Student: The target is a nuclear transport factor 2 family protein from Myxococcia: MAGEDRMDLLDFQDLFRATDEGNGERLSKYLHADLELNLPGVEGVDEPSDRQDYLAFLTESNRFREQRHERTEHLPTHIKIEGSFVAVRGFLKITLPAQPDQYHPYTDLLKLHQGQIIEYNIGYDI

The starting nanobody, numbered sequentially along its chain, is: QVQLVESGGGLVQAGGSLRLACIASGRTFFISSMAWFRQAPGKEREFVAAIEFREGALYYGESVKGRFTISRDNAKNTVYLQMNRLKPEDTAVYFCAATLTFDNDINDESIYQFWGQGTQVTVSS

A model of the two together, with the target as the first chain:
Amino acid sequence: MAGEDRMDLLDFQDLFRATDEGNGERLSKYLHADLELNLPGVEGVDEPSDRQDYLAFLTESNRFREQRHERTEHLPTHIKIEGSFVAVRGFLKITLPAQPDQYHPYTDLLKLHQGQIIEYNIGYDI
Amino acid sequence: QVQLVESGGGLVQAGGSLRLACIASGRTFFISSMAWFRQAPGKEREFVAAIEFREGALYYGESVKGRFTISRDNAKNTVYLQMNRLKPEDTAVYFCAATLTFDNDINDESIYQFWGQGTQVTVSS
Repeated sequence: MAGEDRMDLLDFQDLFRATDEGNGERLSKYLHADLELNLPGVEGVDEPSDRQDYLAFLTESNRFREQRHERTEHLPTHIKIEGSFVAVRGFLKITLPAQPDQYHPYTDLLKLHQGQIIEYNIGYDI
Repeated sequence: QVQLVESGGGLVQAGGSLRLACIASGRTFFISSMAWFRQAPGKEREFVAAIEFREGALYYGESVKGRFTISRDNAKNTVYLQMNRLKPEDTAVYFCAATLTFDNDINDESIYQFWGQGTQVTVSS
């Protein structure tokens, strides 16, 4: 439907929450079937990952994190939407029992197609 | 969904060298770090070395620093452990481990999700 070809700030908030909760069903609504996912700055990764692999990764990683009582929060500080392109900056907050919280900056560069992410470039800074 | 297979273990005289390899297969795209641990009979598992994939940072346990070198061949999804000047105290089963998680405690075995079956290294005096 024509009203479904865009993502707004509430959609990105839901995307990040779904990611942190390991909710693949909820996350998958935002991922185009032809998704190409990249990890800029990781050596030796020349080919993109796809939607199925990303969803499997999310499920496995969150199951593992739950076993060790680890929680993550993607805390966006800037979201800039220009047509089909989106840039997000923020911090990944990691919480573990009896440890100081960790904050890791991240930058996402996305391309949208018909209201879904078709290119997803996830970059974590040093 | 990641499988790790170690190779290169064996029997060697003190002062000798061995090179271990760990080949990762399966859904390897998201591996963020790989490490070597070892366990001698009757002892707890001990951190040996690790490599972070994003920055290529290398980490070593104190007992092996200066003698062991960890390296990676990205094209082959393989991590190596070059072990020089081996001592009888290095005798152990050596395990390869990998994680998909983003965590800063690289020497903590609890962050590693996937483990190989291990390869025996025996150093005779």

Tutor: Every structure and binding outcome here is predicted rather than measured.

Student: The first step swaps F102L and D103S in the binder's CDR3. F102 rests on target Y124, while D103 pairs with target R68 but sits near the like-charged E70. Does the variant at least match the start?

Tutor: Yes, it is predicted to surpass it and becomes the running best. L102 contacts target H104 and Y124, S103 grazes target Q102 and H104, and binder D105 gains a hydrogen bond to target Q102. Better fit along that strand may outweigh the lost salt bridge, though neither swap is isolated.

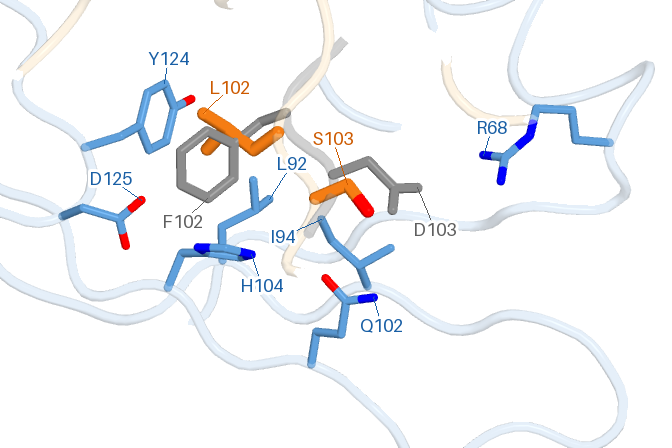
F102L and D103S near target R68, Q102, H104 and Y124, with old side chains gray, new ones orange and target residues blue. Only one of the repeated predictions is pictured each time, with dashes for its possible hydrogen bonds; the discussion ignores those that don't recur across predictions.

Student: Next come L100M and S103K in CDR3, where L100 lies against target F57 and S103 brushes Q102 and H104. Do they improve complementarity?

Tutor: No, predicted binding worsens. M100 keeps the F57 contact, but binder N104 and D105 lose their hydrogen bonds to target Q102. Perhaps the long lysine unsettles its neighbors.

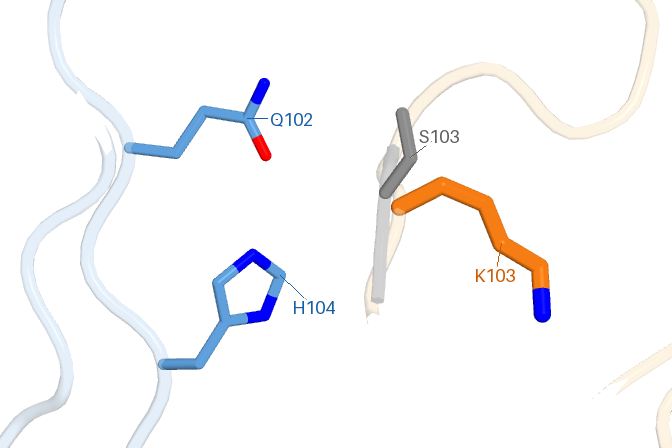
S103K beside target Q102 and H104.

Student: Consider F30V, R54E and Y112W, one in each CDR. F30 nestles among target L37, S49, D53, Y54 and F57, R54 meets target V42, and Y112 skims F64. Would this outcompete the running best?

Tutor: No, it would plausibly lose badly, as no reliable pose is predicted. Valine may underfill the ring's largely hydrophobic site, but the other swaps could contribute.

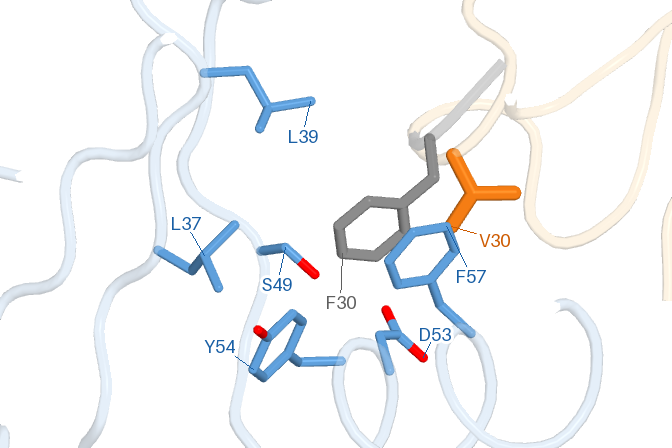
F30V overlaid on the earlier pose, among target L37, Y54 and F57.

Student: In CDR3, N104 contacts target Q102 and hydrogen-bonds to it through the backbone, while I111 grazes target F64 and R68. Are N104I and I111V a gain, a loss or neutral?

Tutor: A predicted loss. V111 keeps those faint contacts and I104 still touches target Q102, but the hydrogen bonds from binder positions 104 and 105 disappear. That glutamine may prefer a polar neighbor.

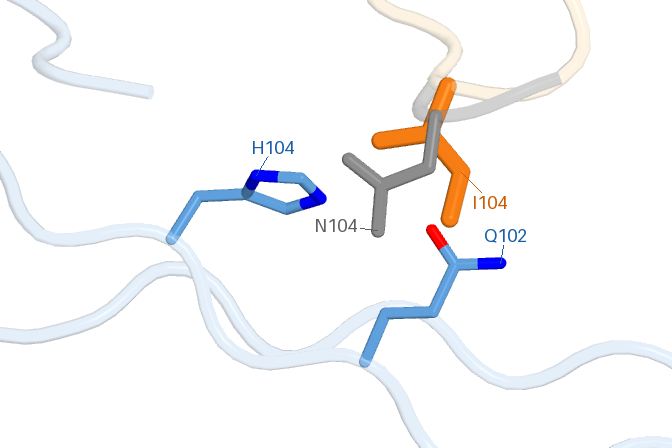
N104I beside target Q102 and H104.

Student: How do you view L100Y with N104T? Again, L100 rests on target F57 and N104 bonds to target Q102.

Tutor: Seemingly a gain in the predictions, so both carry forward. Y100 keeps F57 and hydrogen-bonds to target E60, while binder R27 settles against target D53, F57 and E60. T104 only brushes target Q102. Tyrosine probably suits this helix by offering both a ring and a hydroxyl.

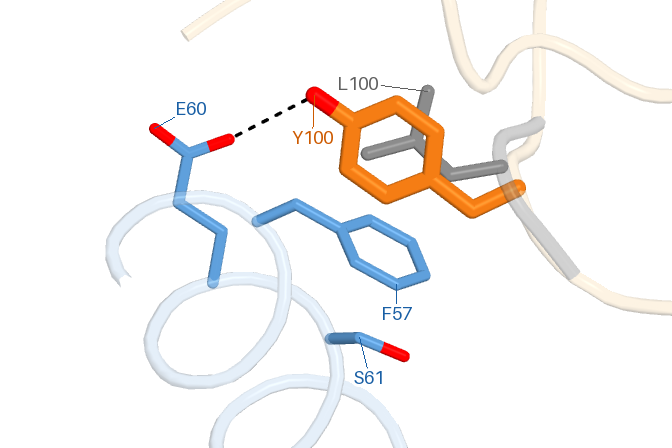
L100Y beside target F57, E60 and S61.

Student: In CDR3, S103 grazes target Q102, while Q113 lies on target F64 and hydrogen-bonds to the backbone of E60. Do S103T and Q113L increase binding, decrease it or leave it unchanged?

Tutor: Predicted binding decreases sharply. L113 keeps F64, but its side chain cannot hydrogen-bond, and binder R27 loses packing against the helix. These losses may outweigh new hydrogen bonds from binder L102 and T104 to the target strand.

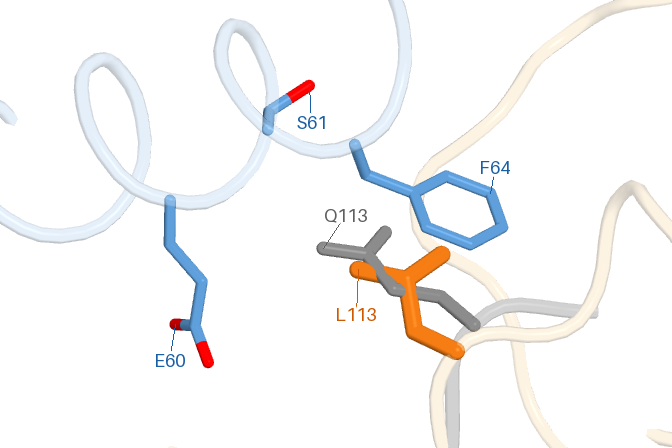
Q113L near target E60, S61 and F64.

Student: Take T101K, S103Q and Q113I in CDR3. T101 lightly touches target F64, R68 and E70, S103 brushes Q102, and Q113 holds E60 and F64. Does this reach the bar of the running best?

Tutor: No, it is predicted to fall far short, without a dependable pose. Lysine might repel target R68, and isoleucine gives up a hydrogen bond, but the cause is uncertain.

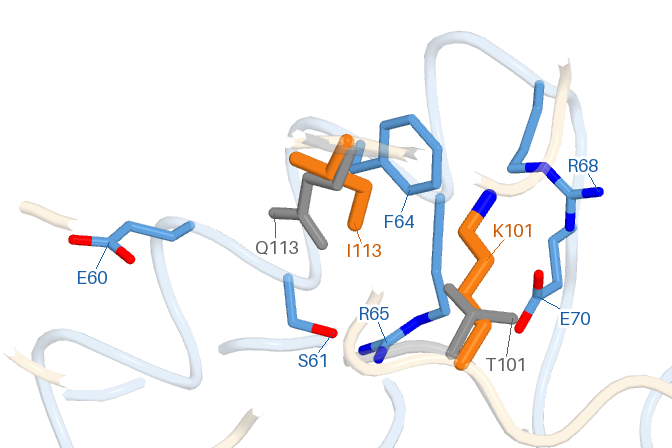
T101K and Q113I overlaid on the earlier pose, near target E60, F64, R68 and E70.

Student: Now R27G in CDR1, with L102T and S110D in CDR3. R27 forms salt bridges with target D53 and E60 and lies across A56 and F57. L102 contacts target Y124 and I126, and S110's backbone bonds to R68. Is the fit better?

Tutor: No, modelled binding is much worse. D110 keeps the backbone bond, but G27 has no lasting contact and T102 only skims Y124. Binder Y100 and Q113 also lose their bonds to target E60. Shedding both charge pairing and hydrophobic contact probably hurts.

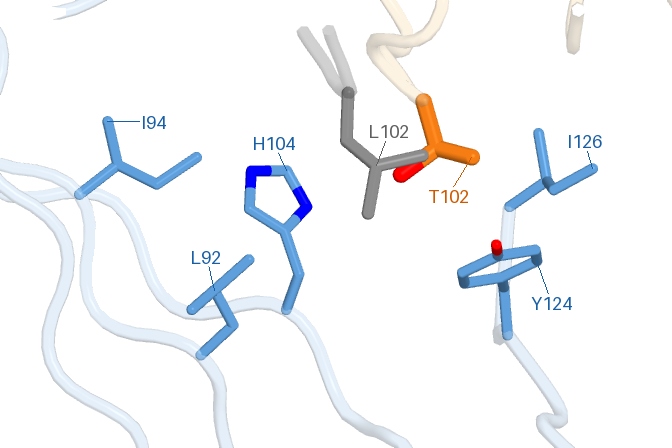
L102T near target H104, Y124 and I126.

Student: Would F30V with S103A outcompete the running best? F30 sits against target L37, Y54, F57 and their neighbors, and S103 grazes Q102.

Tutor: No, it is expected to lose heavily, with no trustworthy pose. Since S103 makes so little contact, suspicion falls mainly on the missing ring.

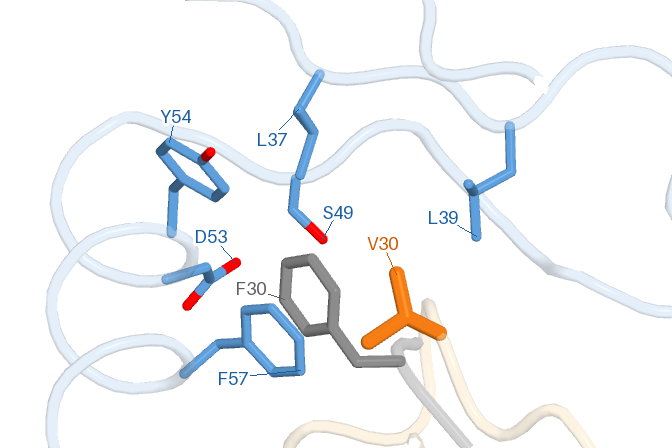
F30V among target L37, L39, Y54 and F57.

Student: In CDR3, Y100 touches target F57 and bonds to E60, while Y112 brushes F64. How would you label Y100F with Y112L?

Tutor: A large predicted loss. F100 keeps F57 and L112 still brushes F64, but the bond to E60 goes, as does binder R27's packing on target D53 and E60. The hydroxyl at 100 seems valuable, although Y112L may share the blame.

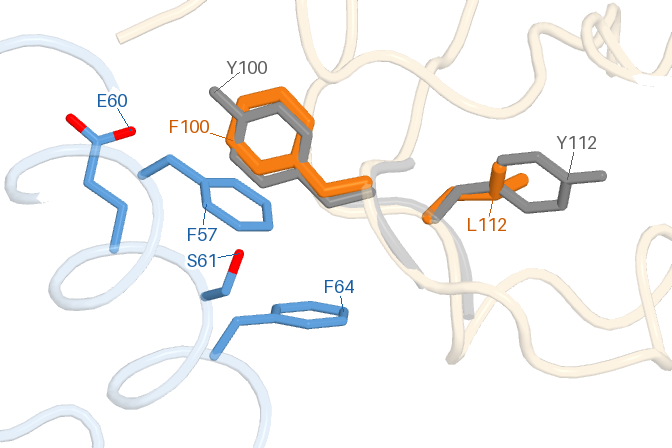
Y100F and Y112L near target F57, E60 and F64.

Student: Next are A57N in CDR2, with D105L and Q113D in CDR3. A57 has no stable target contact, D105 skims target Q99 and Q102, and Q113 engages E60 and F64. Gain or loss?

Tutor: Apparently a gain, as modelled, giving a new running best. L105 rests on target L96 and Q99, while D113 keeps F64 and forms a salt bridge with R68. Binder Y100 also reaches target S61 and F64. N57 still makes no steady contact, so the added hydrophobic contact and charge pair are likelier explanations.

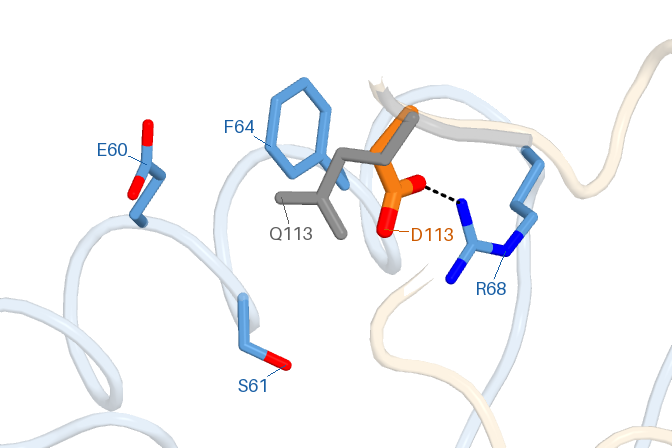
Q113D near target E60, F64 and R68.

Student: R27 pairs with target D53 and E60 and touches F57, while D113 pairs with R68 and touches F64. How do you classify binding after R27M and D113Y?

Tutor: Decreased, by prediction. M27 lies on target D53, A56 and F57, and Y113 on F64 and R68. Neutral packing apparently fails to replace the salt bridges.

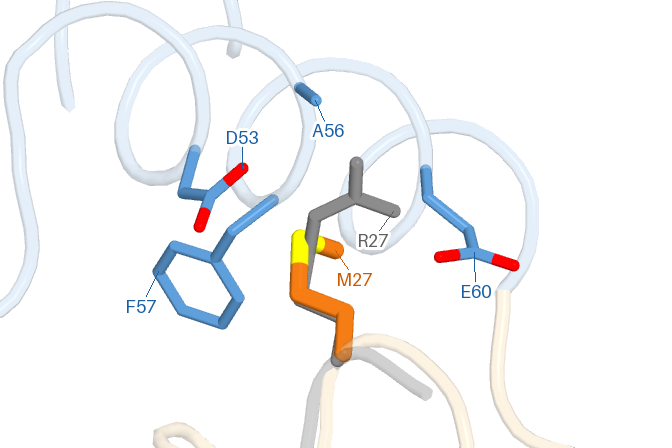
R27M beside target D53, A56, F57 and E60.

Student: F30 contacts target L37, S49, Y54 and F57, and I111 grazes R68. Is F30N with I111V at least as good as the running best?

Tutor: No, it is computed to be far worse, with no credible pose. Small, polar asparagine probably suits that hydrophobic site poorly, though I111V also appeared in an earlier loss.

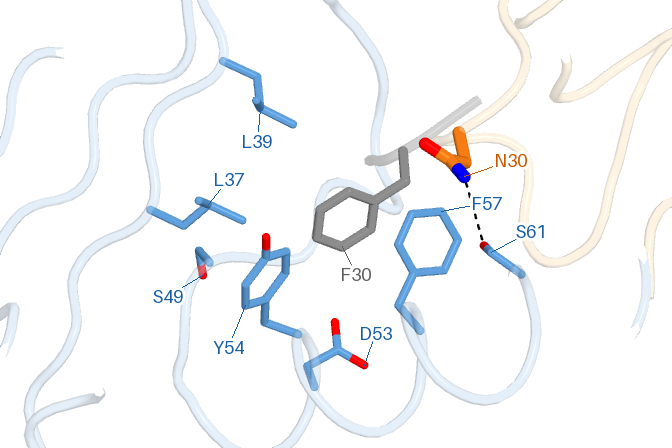
F30N among target L37, Y54 and F57.

Student: Do R27W, F30I and R54S improve complementarity? R27 pairs with target D53 and E60, F30 occupies the site by L37 and F57, and binder R54 rests on target V42 and Y124.

Tutor: No, predicted binding worsens greatly, and the pose is uncertain. Isoleucine may be a poor substitute for a flat ring, but removing two arginines clouds that reading.

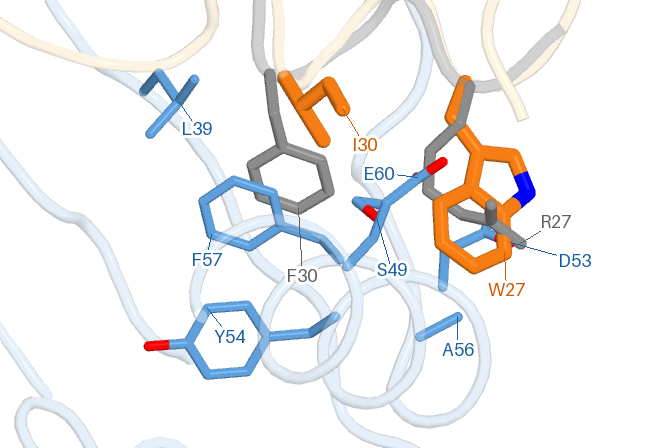
R27W and F30I overlaid on the earlier pose, near target D53, Y54, F57 and E60.

Student: Would R27Y, F30K and I111L outcompete the running best? R27 holds target D53 and E60, F30 lies among L37, Y54 and F57, and I111 brushes R68.

Tutor: No, plausibly they would lose by far, as no convincing pose is predicted. Tyrosine lacks the charge for those salt bridges, and lysine would bring charge into a hydrophobic site. Either could be responsible.

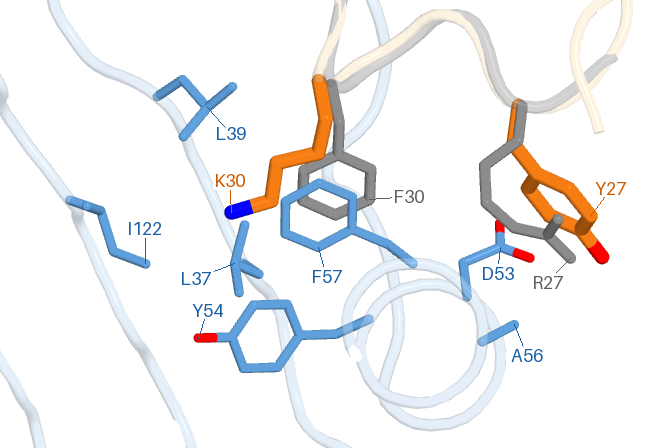
F30K and R27Y overlaid on the earlier pose, near target L37, D53, Y54 and F57.

Student: Which design is best overall?

Tutor: The one carrying A57N, L100Y, F102L, D103S, N104T, D105L and Q113D. It has a confidently modelled interface and is predicted to bind far better than the start: QVQLVESGGGLVQAGGSLRLACIASGRTFFISSMAWFRQAPGKEREFVAAIEFREGNLYYGESVKGRFTISRDNAKNTVYLQMNRLKPEDTAVYFCAATYTLSTLINDESIYDFWGQGTQVTVSS

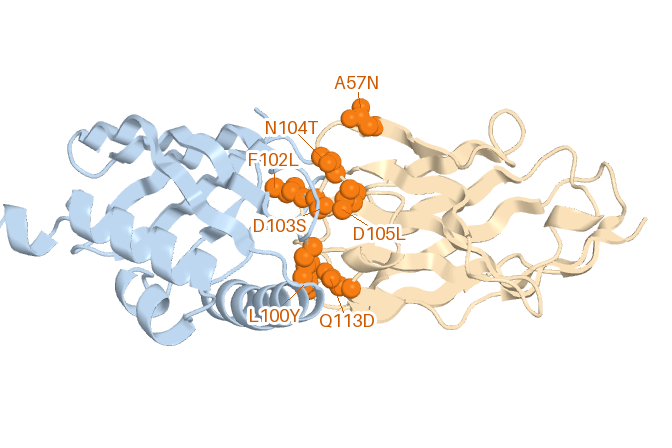
The whole final complex, with the target pale blue, the binder pale orange and side chains that differ from the start as orange spheres.

Student: What does this target want from a binder?

Tutor: In CDR1, the predictions favor phenylalanines at 29 and 30 against the patch around target L37, and arginine at 27 for target D53 and E60. In CDR3, they favor tyrosine at 100 for target F57 and E60, leucine at 102 for target H104 and Y124, and leucine at 105 for target L96. Small polar residues at 103 and 104 suit target Q102, and aspartate at 113 suits target R68.

They argue against losing the ring at 30, the charge at 27 or the hydroxyl at 100, and against long side chains at 103 or hydrophobic ones at 113. F29 is never varied and every step combines swaps, so each preference remains an inference.